Remodelling the interface of a minibinder for an HTH cro/C1-type protein

The starting design was an 85-residue helical minibinder that rested its first two helices against the target, an HTH cro/C1-type domain-containing protein. All structures and binding effects described here were computed, and none was measured.

Target sequence: MPIILRLDVMMARRKVRSNVLARAIGITEANLSLLKSGKVKGMKFDTLEALCAFLHCQPGDILEYAPEQTPDQLPDHEQDTLKRA

Starting design: QISSKEFRKRAFREIVRQQSDSPDFQRNYEQIATLFAVLRGEKEPITRESARKVVERAAKKAGFSPELQAEFEKTLLSVVDEAEQ

This is the structural model for those sequences.
């Protein structure tokens, strides 16, 4: 799946833990983890709306088109190259 | 009267929007998540009375300050009232 949900940075910026986010938007922590790893084939727009509302962000802040990446997990090196200011 | 699904969607948006302006928003994430967990257990129809009960039950579970409880109640009642117009 070349569309990837990138939540880690926004969750860290808002200081929202996965258990809180999952409970707020009405999904299990397991399902949230699958969404973050790309192991599900999609999500409802209602779920995307709830994520954006709770994290106070736009869809473009957490969705990425990445045709060269696998949907299994986020690459670790991207997290290392995300910023060090 | 408003369906419980539509009520939950509007209530989620309004609660998060109002709380995002508060300096306490990050401290209240657990209370917000608890409120919506309790609300998801409510059966139709959502009325002013059932909305008050939702807030009261969530307050017992998560420990709301009186100010937070009043804010959540005001917001949920506003959503009920707008849906009935």
């Amino acid at each position: 799946m070349p569309i990837i949900l990138r939540l880690d940075v926004m969750m860290a910026r808002r200081k929202v833990r996965s258990n809180v986010l999952a409970r707020a938007i009405g999904i299990t922590e397991a399902n949230l983890s699958l969404l973050k790893s790309g192991k599900v084939k999609g999500m409802k727009f209602d779920t995307l709306e709830a994520l954006c509302a709770f994290l106070h962000c736009q869809p473009g802040d957490i969705l990425e088109y990445a045709p060269e990446q696998t949907p299994d997990q986020l690459p670790d090196h991207e997290q290392d190259t995300l910023k060090r200011a | 009267q408003i369906s419980s699904k539509e009520f939950r969607k509007r209530a989620f948006r309004e609660i998060v929007r109002q709380q995002s302006d508060s300096p306490d928003f990050q401290r209240n994430y657990e209370q917000i998540a608890t409120l919506f967990a309790v609300l998801r257990g409510e059966k139709e129809p959502i009325t002013r009375e059932s909305a008050r009960k939702v807030v009261e039950r969530a307050a017992k579970k998560a420990g709301f300050s009186p100010e937070l409880q009043a804010e959540f109640e005001k917001t949920l009642l506003s959503v009920v009232d707008e849906a009935e117009q």

In binder helix 1, Phe12 sat among the target's Ala24, Ile25, Ala50, Ala53 and Phe54, while Lys9 and Arg13 formed salt bridges to the target's Asp46 and Glu49. Binder helix 2 ran from the target's Lys15 past Phe54 to Arg23 and Ala24. Each round made replacements in the running best and was compared with it.

The first round tried E30Q in helix 2, where Glu30 formed a salt bridge with the target's Arg23. The variant was predicted to bind far worse and was dropped. The model could not place it reliably. Glutamine keeps the shape of glutamate without its charge, so charge probably mattered here.

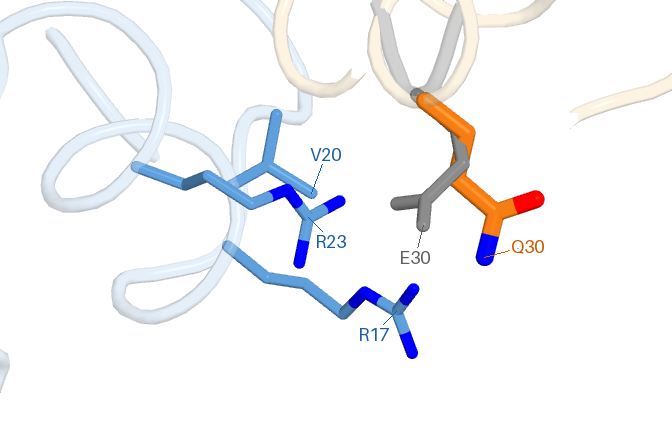
E30Q laid onto the earlier pose near target Arg17, Val20 and Arg23, with the old side chain gray, the new one orange and target residues blue. These views use one predicted model apiece and draw its polar contacts as dashes; the text goes by what most predictions agree on, which may be fewer bonds.

Next came Y29R, at a helix 2 tyrosine lying against the target's Val16 and Phe54. The modelled interface improved greatly, and this became the running best. Arg29 kept both contacts and hydrogen-bonded to the backbone of Phe54, despite approaching the like-charged target Arg14. Its long stem may suit the nonpolar surface while leaving its tip free for polar partners.

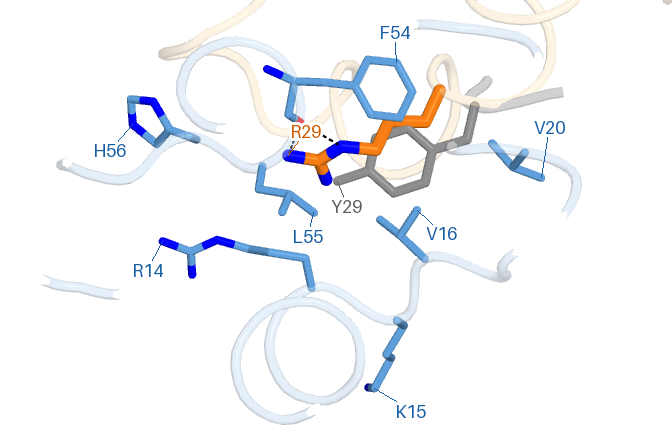
Y29R with target Arg14, Val16 and Phe54.

Round three combined E30K+A33I. Glu30 paired with the target's Arg23, and Ala33, also in helix 2, nestled against target Val20, Arg23 and Ala24. The pair was expected to hurt badly and was discarded. No dependable binding arrangement emerged. Charge reversal, crowding or both could have been responsible.

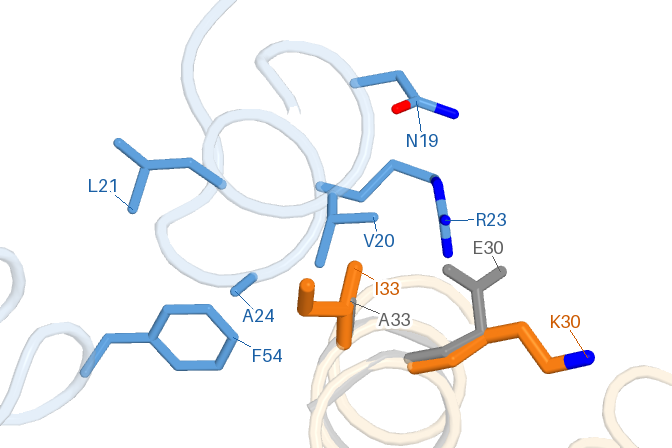
E30K+A33I laid onto the earlier pose near target Val20, Arg23 and Ala24.

In Q31K+K61E, neither original residue, Gln31 in helix 2 or Lys61 in helix 3, had a lasting target contact. This variant was predicted to bind better, and both replacements were carried forward. Lys31 still made no regular contact, whereas Glu61 formed a salt bridge with the target's Arg23. That pairing is a plausible cause, though neither replacement was tested alone.

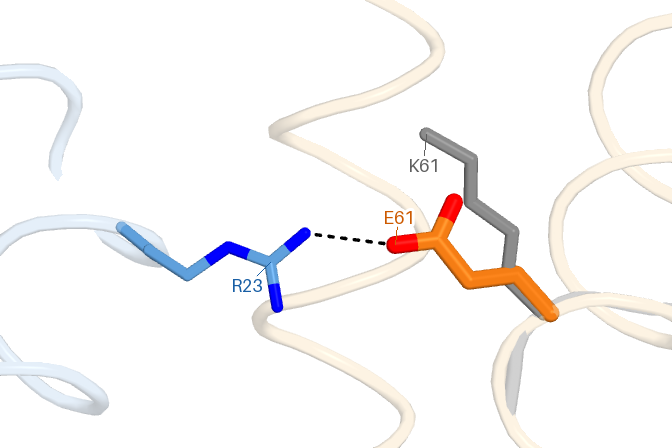
K61E with target Arg23.

F36M replaced a helix 2 phenylalanine that only grazed the target's Ala24. The result was expected to be a stronger binder and became the running best. Met36 settled against Ala24, and binder Phe12 gained contact with target Ile25, although Arg29 drew away from target Arg14. A flexible chain probably fitted this surface better than a rigid ring.

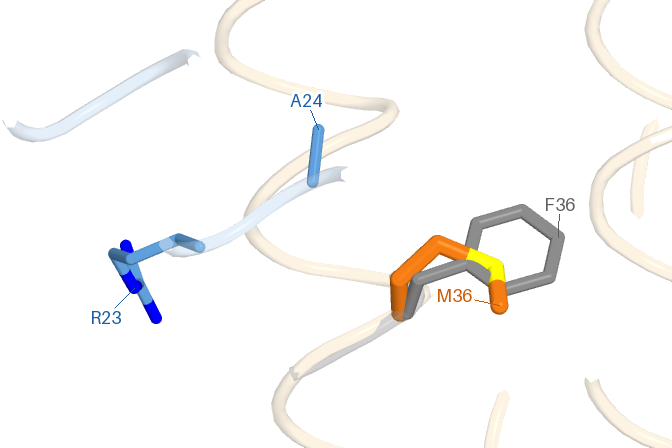
F36M with target Arg23 and Ala24.

Round six tried E30M, with Glu30 now resting against the target's Val20. The modelled interface deteriorated sharply, so glutamate stayed. Met30 still reached Val20, but binder Phe12, Val16 and Gln26 each lost a contact. Every variant at position 30 had removed the negative charge, suggesting that it suited the nearby target Arg17 and Arg23 even without a steady salt bridge.

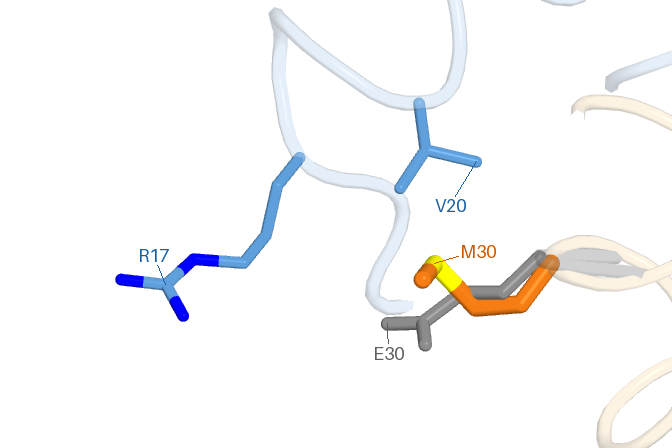
E30M with target Arg17 and Val20.

Q26P changed a helix 2 glutamine that hydrogen-bonded to the backbone of the target's Arg14 and Lys15. The variant was less likely to bind, by the model, and was set aside. Pro26 made no lasting contact. Proline has little reach and no polar side-chain group, and it may also have strained the helix.

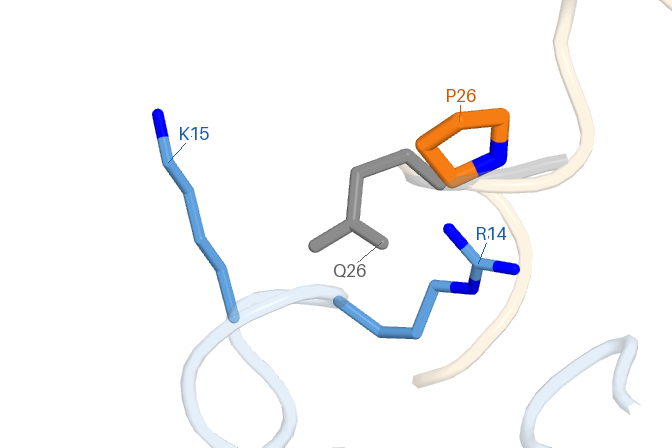
Q26P with target Arg14 and Lys15.

Q26V replaced the same glutamine, with its hydrogen bonds to that target loop. It was predicted to bind much worse and was not kept. Val26 only brushed target Arg14, while binder Phe12 and Phe25 lost their contacts with target Ile25 and His56, respectively. A short, branched, nonpolar residue seemed a poor match for this polar edge.

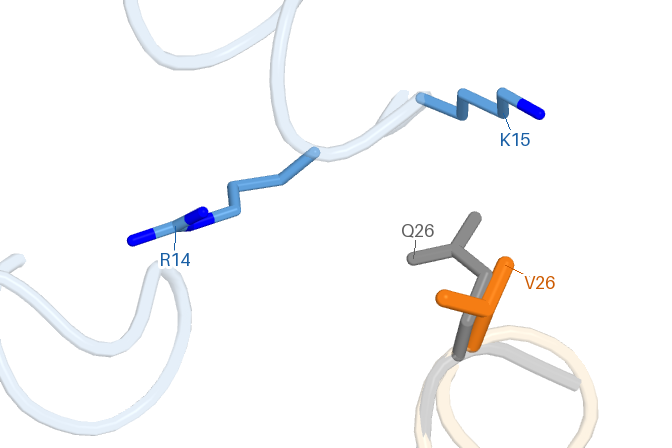
Q26V with target Arg14 and Lys15.

In helix 1, S20G removed a serine side chain at the fringe of the target's His56. The replacement was expected to hurt, and serine remained. Gly20 touched His56 just as lightly, but binder Phe12 lost target Ile25 and binder Val16 lost target Phe54. Glycine may have loosened the helix carrying them.

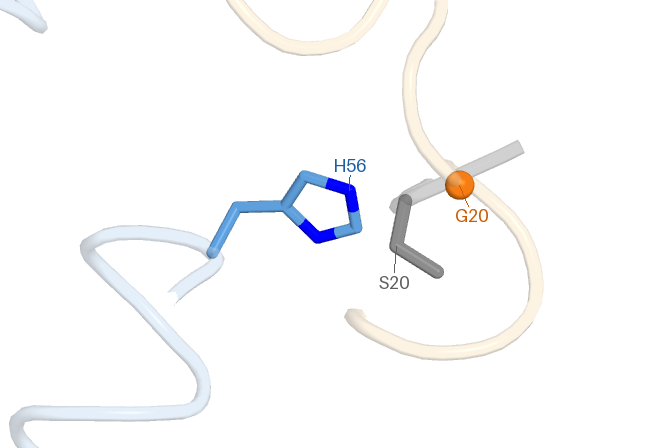
S20G with target His56.

Round ten tested F12Y+I32V. Phe12 lay among the target's Ala24, Ile25, Ala50 and Phe54, and Ile32 in helix 2 leaned on Phe54. The variant was expected to be a weaker binder and was dropped. Both positions kept their partners, and Tyr12 added a hydrogen bond to the backbone of Ala50, but binder Phe25 and Gln26 lost contacts. Either a hydroxyl in a nonpolar pocket or the smaller valine might have disturbed the fit.

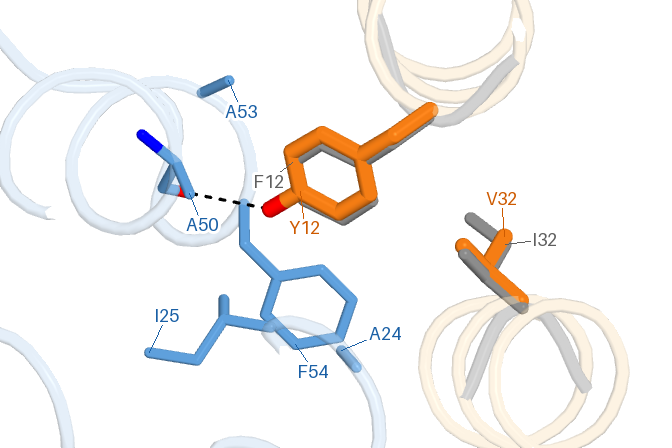
F12Y+I32V with target Ala24, Ile25, Ala50 and Phe54.

F25R replaced a helix 2 ring that rested on the target's His56. The modelled interface deteriorated, leaving the running best unchanged. Arg25 kept that contact and added a hydrogen bond to His56, yet binder Phe12 and Val16 each lost a nonpolar contact. The polar gain apparently did not repay the looser packing.

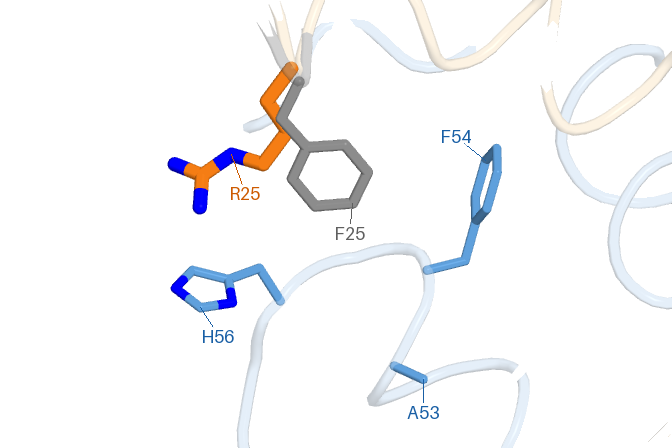
F25R with target Ala53, Phe54 and His56.

M36T shortened the methionine lying against the target's Ala24. The variant was predicted to bind worse, so Met36 stayed. Thr36 and binder Arg40 both hydrogen-bonded to the backbone of Ala24, while Gln26 lost its bond to target Lys15. As with phenylalanine, threonine probably covered this spot less well than a flexible nonpolar chain.

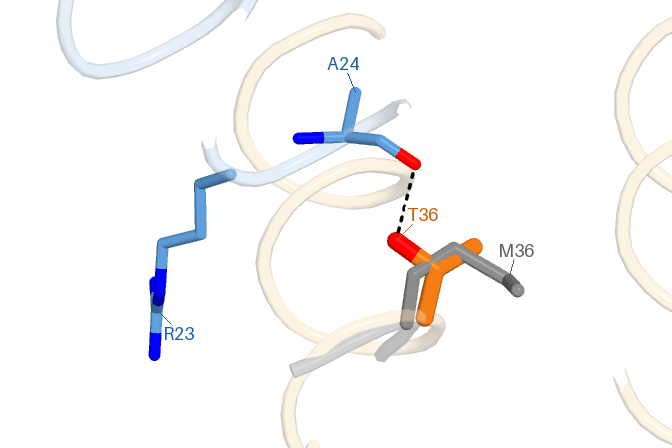
M36T with target Arg23 and Ala24.

F12W enlarged the ring seated among the target's Ala24, Ile25, Ala50 and Phe54. By the model, this variant was far less likely to bind, and it was discarded. Its position on the target was uncertain. Tryptophan was probably too large for the pocket.

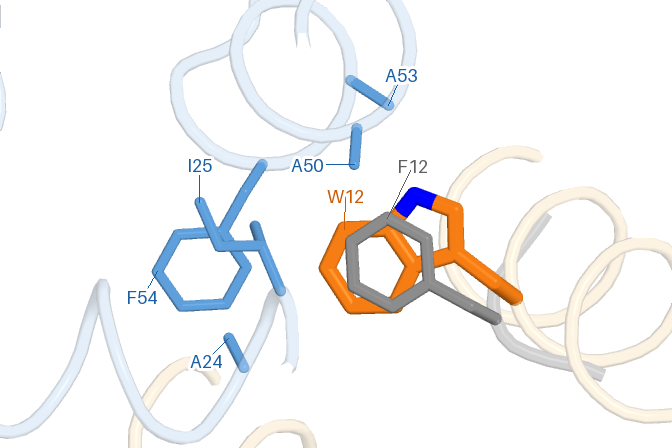
F12W with target Ala24, Ile25, Ala50 and Phe54.

A33G+R40A trimmed two helix 2 residues. Ala33 touched the target's Val20, Arg23 and Ala24, while Arg40 hydrogen-bonded to the backbone of Arg23 and lay against target Gly26. The pair was expected to hurt and was not retained. Gly33 only skimmed its partners, Ala40 made no steady contact, and neighbouring contacts shifted. Either loss could explain the result.

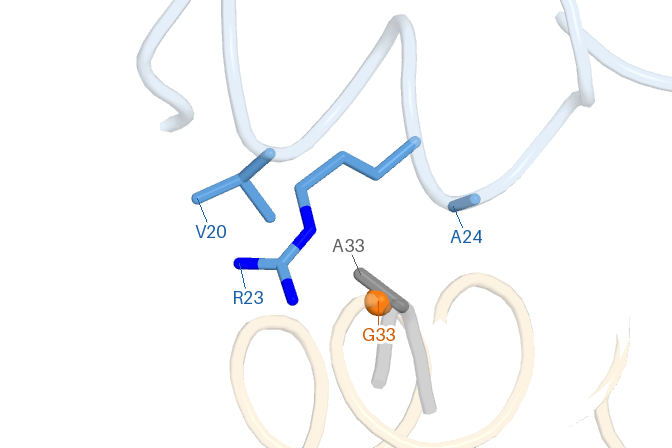
A33G with target Val20, Arg23 and Ala24.

A33R put a long, charged side chain where alanine met the target's Val20, Arg23 and Ala24. It was expected to be a much weaker binder, and alanine stayed. The model found no trustworthy placement. Together with the isoleucine variant, this suggested little spare room, and repulsion from Arg23 may have added to the cost.

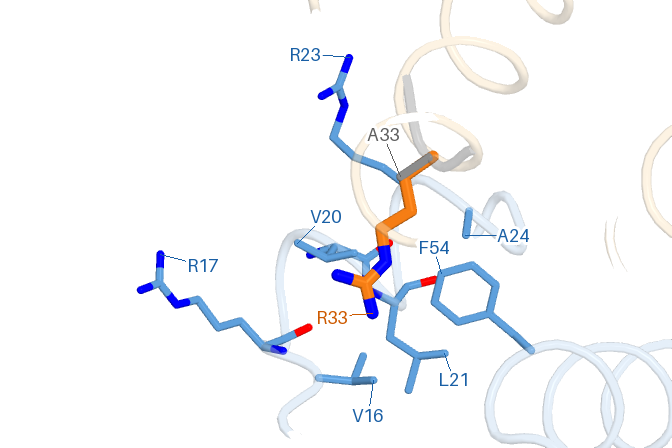
A33R laid onto the earlier pose near target Val20, Arg23 and Ala24.

F25Y added a hydroxyl to the ring lying on the target's His56. This design was predicted to bind worse and was dropped. Tyr25 hydrogen-bonded to the backbone of target Phe54 but gave up His56. As with arginine, a new hydrogen bond seemed worth less than the fit of the plain ring.

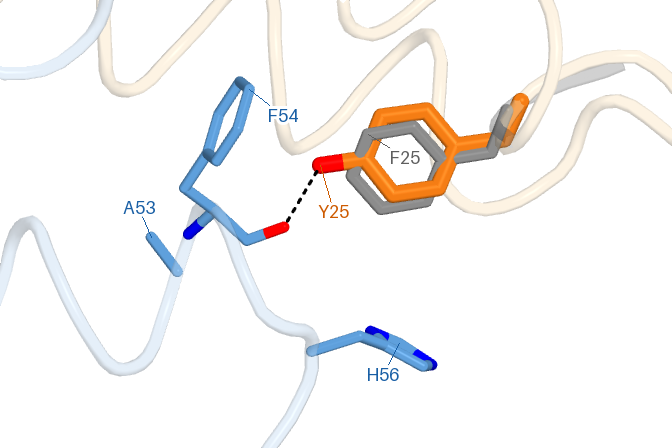
F25Y with target Ala53, Phe54 and His56.

F12T exchanged the ring among the target's Ala24, Ile25, Ala50 and Phe54 for a small polar residue. The variant was much less likely to bind, by the model, and Phe12 remained. No reliable complex was obtained. Threonine presumably left the pocket underfilled, so the site appeared to need a close match in size.

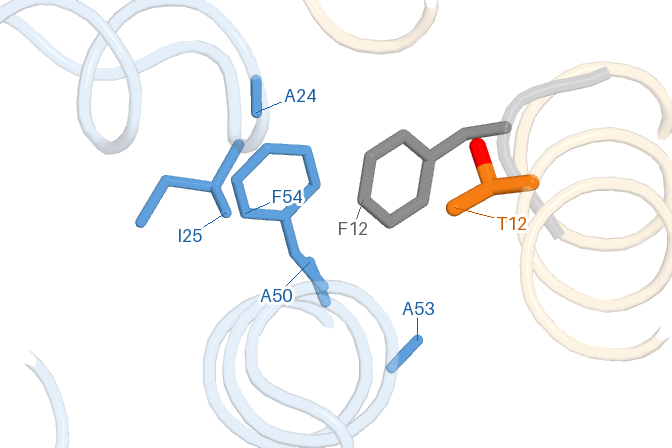
F12T with target Ala24, Ile25, Ala50 and Phe54.

R29Y restored the original tyrosine in place of the arginine that touched the target's Val16 and Phe54 and bonded to the Phe54 backbone. The modelled interface deteriorated greatly, so Arg29 stayed. Tyr29 kept those interactions and also leaned on target Arg14, but binder Gln26 lost its bonds to target Arg14 and Lys15. The Phe54 hydrogen bond therefore did not explain arginine's advantage, which may lie in how it accommodates the neighbouring target loop.

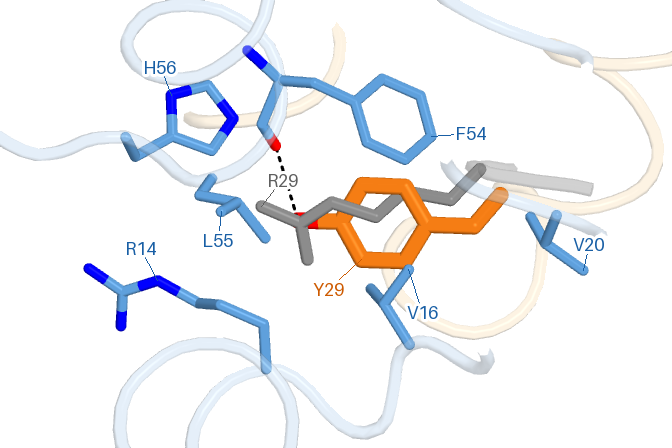
R29Y with target Arg14, Val16 and Phe54.

Q26E placed a negative charge where glutamine bonded to the backbone of the target's Arg14 and Lys15. Predicted binding was about the same, and the running best was retained. Glu26 made only glancing contact with either residue, so those bonds were not indispensable. Attraction to the positive loop may have offset their loss.

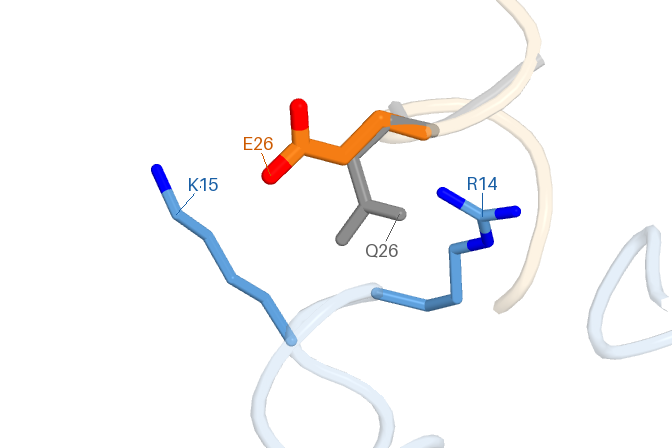
Q26E with target Arg14 and Lys15.

The overall best design carried Y29R+Q31K+F36M+K61E. It was predicted to bind far better than the start, and its interface was modelled with confidence.

Final design: QISSKEFRKRAFREIVRQQSDSPDFQRNREKIATLMAVLRGEKEPITRESARKVVERAAKEAGFSPELQAEFEKTLLSVVDEAEQ

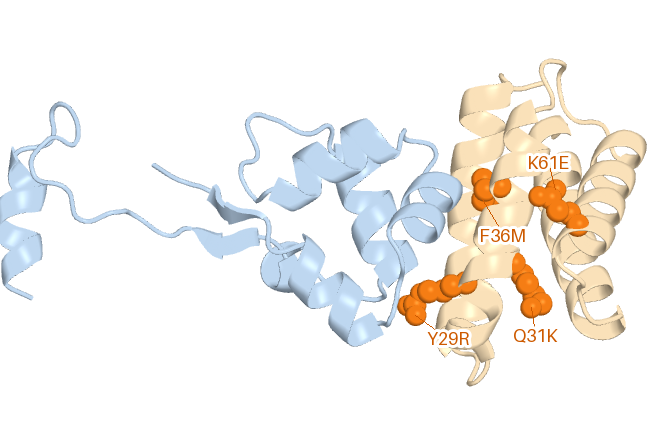
The final complex, with the target pale blue, the binder pale orange and the side chains that differ from the start as orange spheres.

For this target, the predictions favor a closely fitted nonpolar centre: phenylalanine at binder position 12 in the pocket formed by target Ala24, Ile25, Ala50 and Phe54, a small alanine at 33, and a flexible methionine at 36. Around it, they favor phenylalanine at 25 against target His56, arginine at 29 beside target Val16 and Phe54, and glutamine or glutamate at 26. Negative charge appears to suit the region around target Arg23, with glutamate at 30 and probably at 61. The salt bridges from binder Lys9 and Arg13 persisted but were never tested.

The predictions argue against resizing position 12, adding bulk at 33, removing the charge at 30, or placing proline or valine at 26 or glycine at 20. They also caution against trading a well-seated nonpolar side chain for an extra hydrogen bond.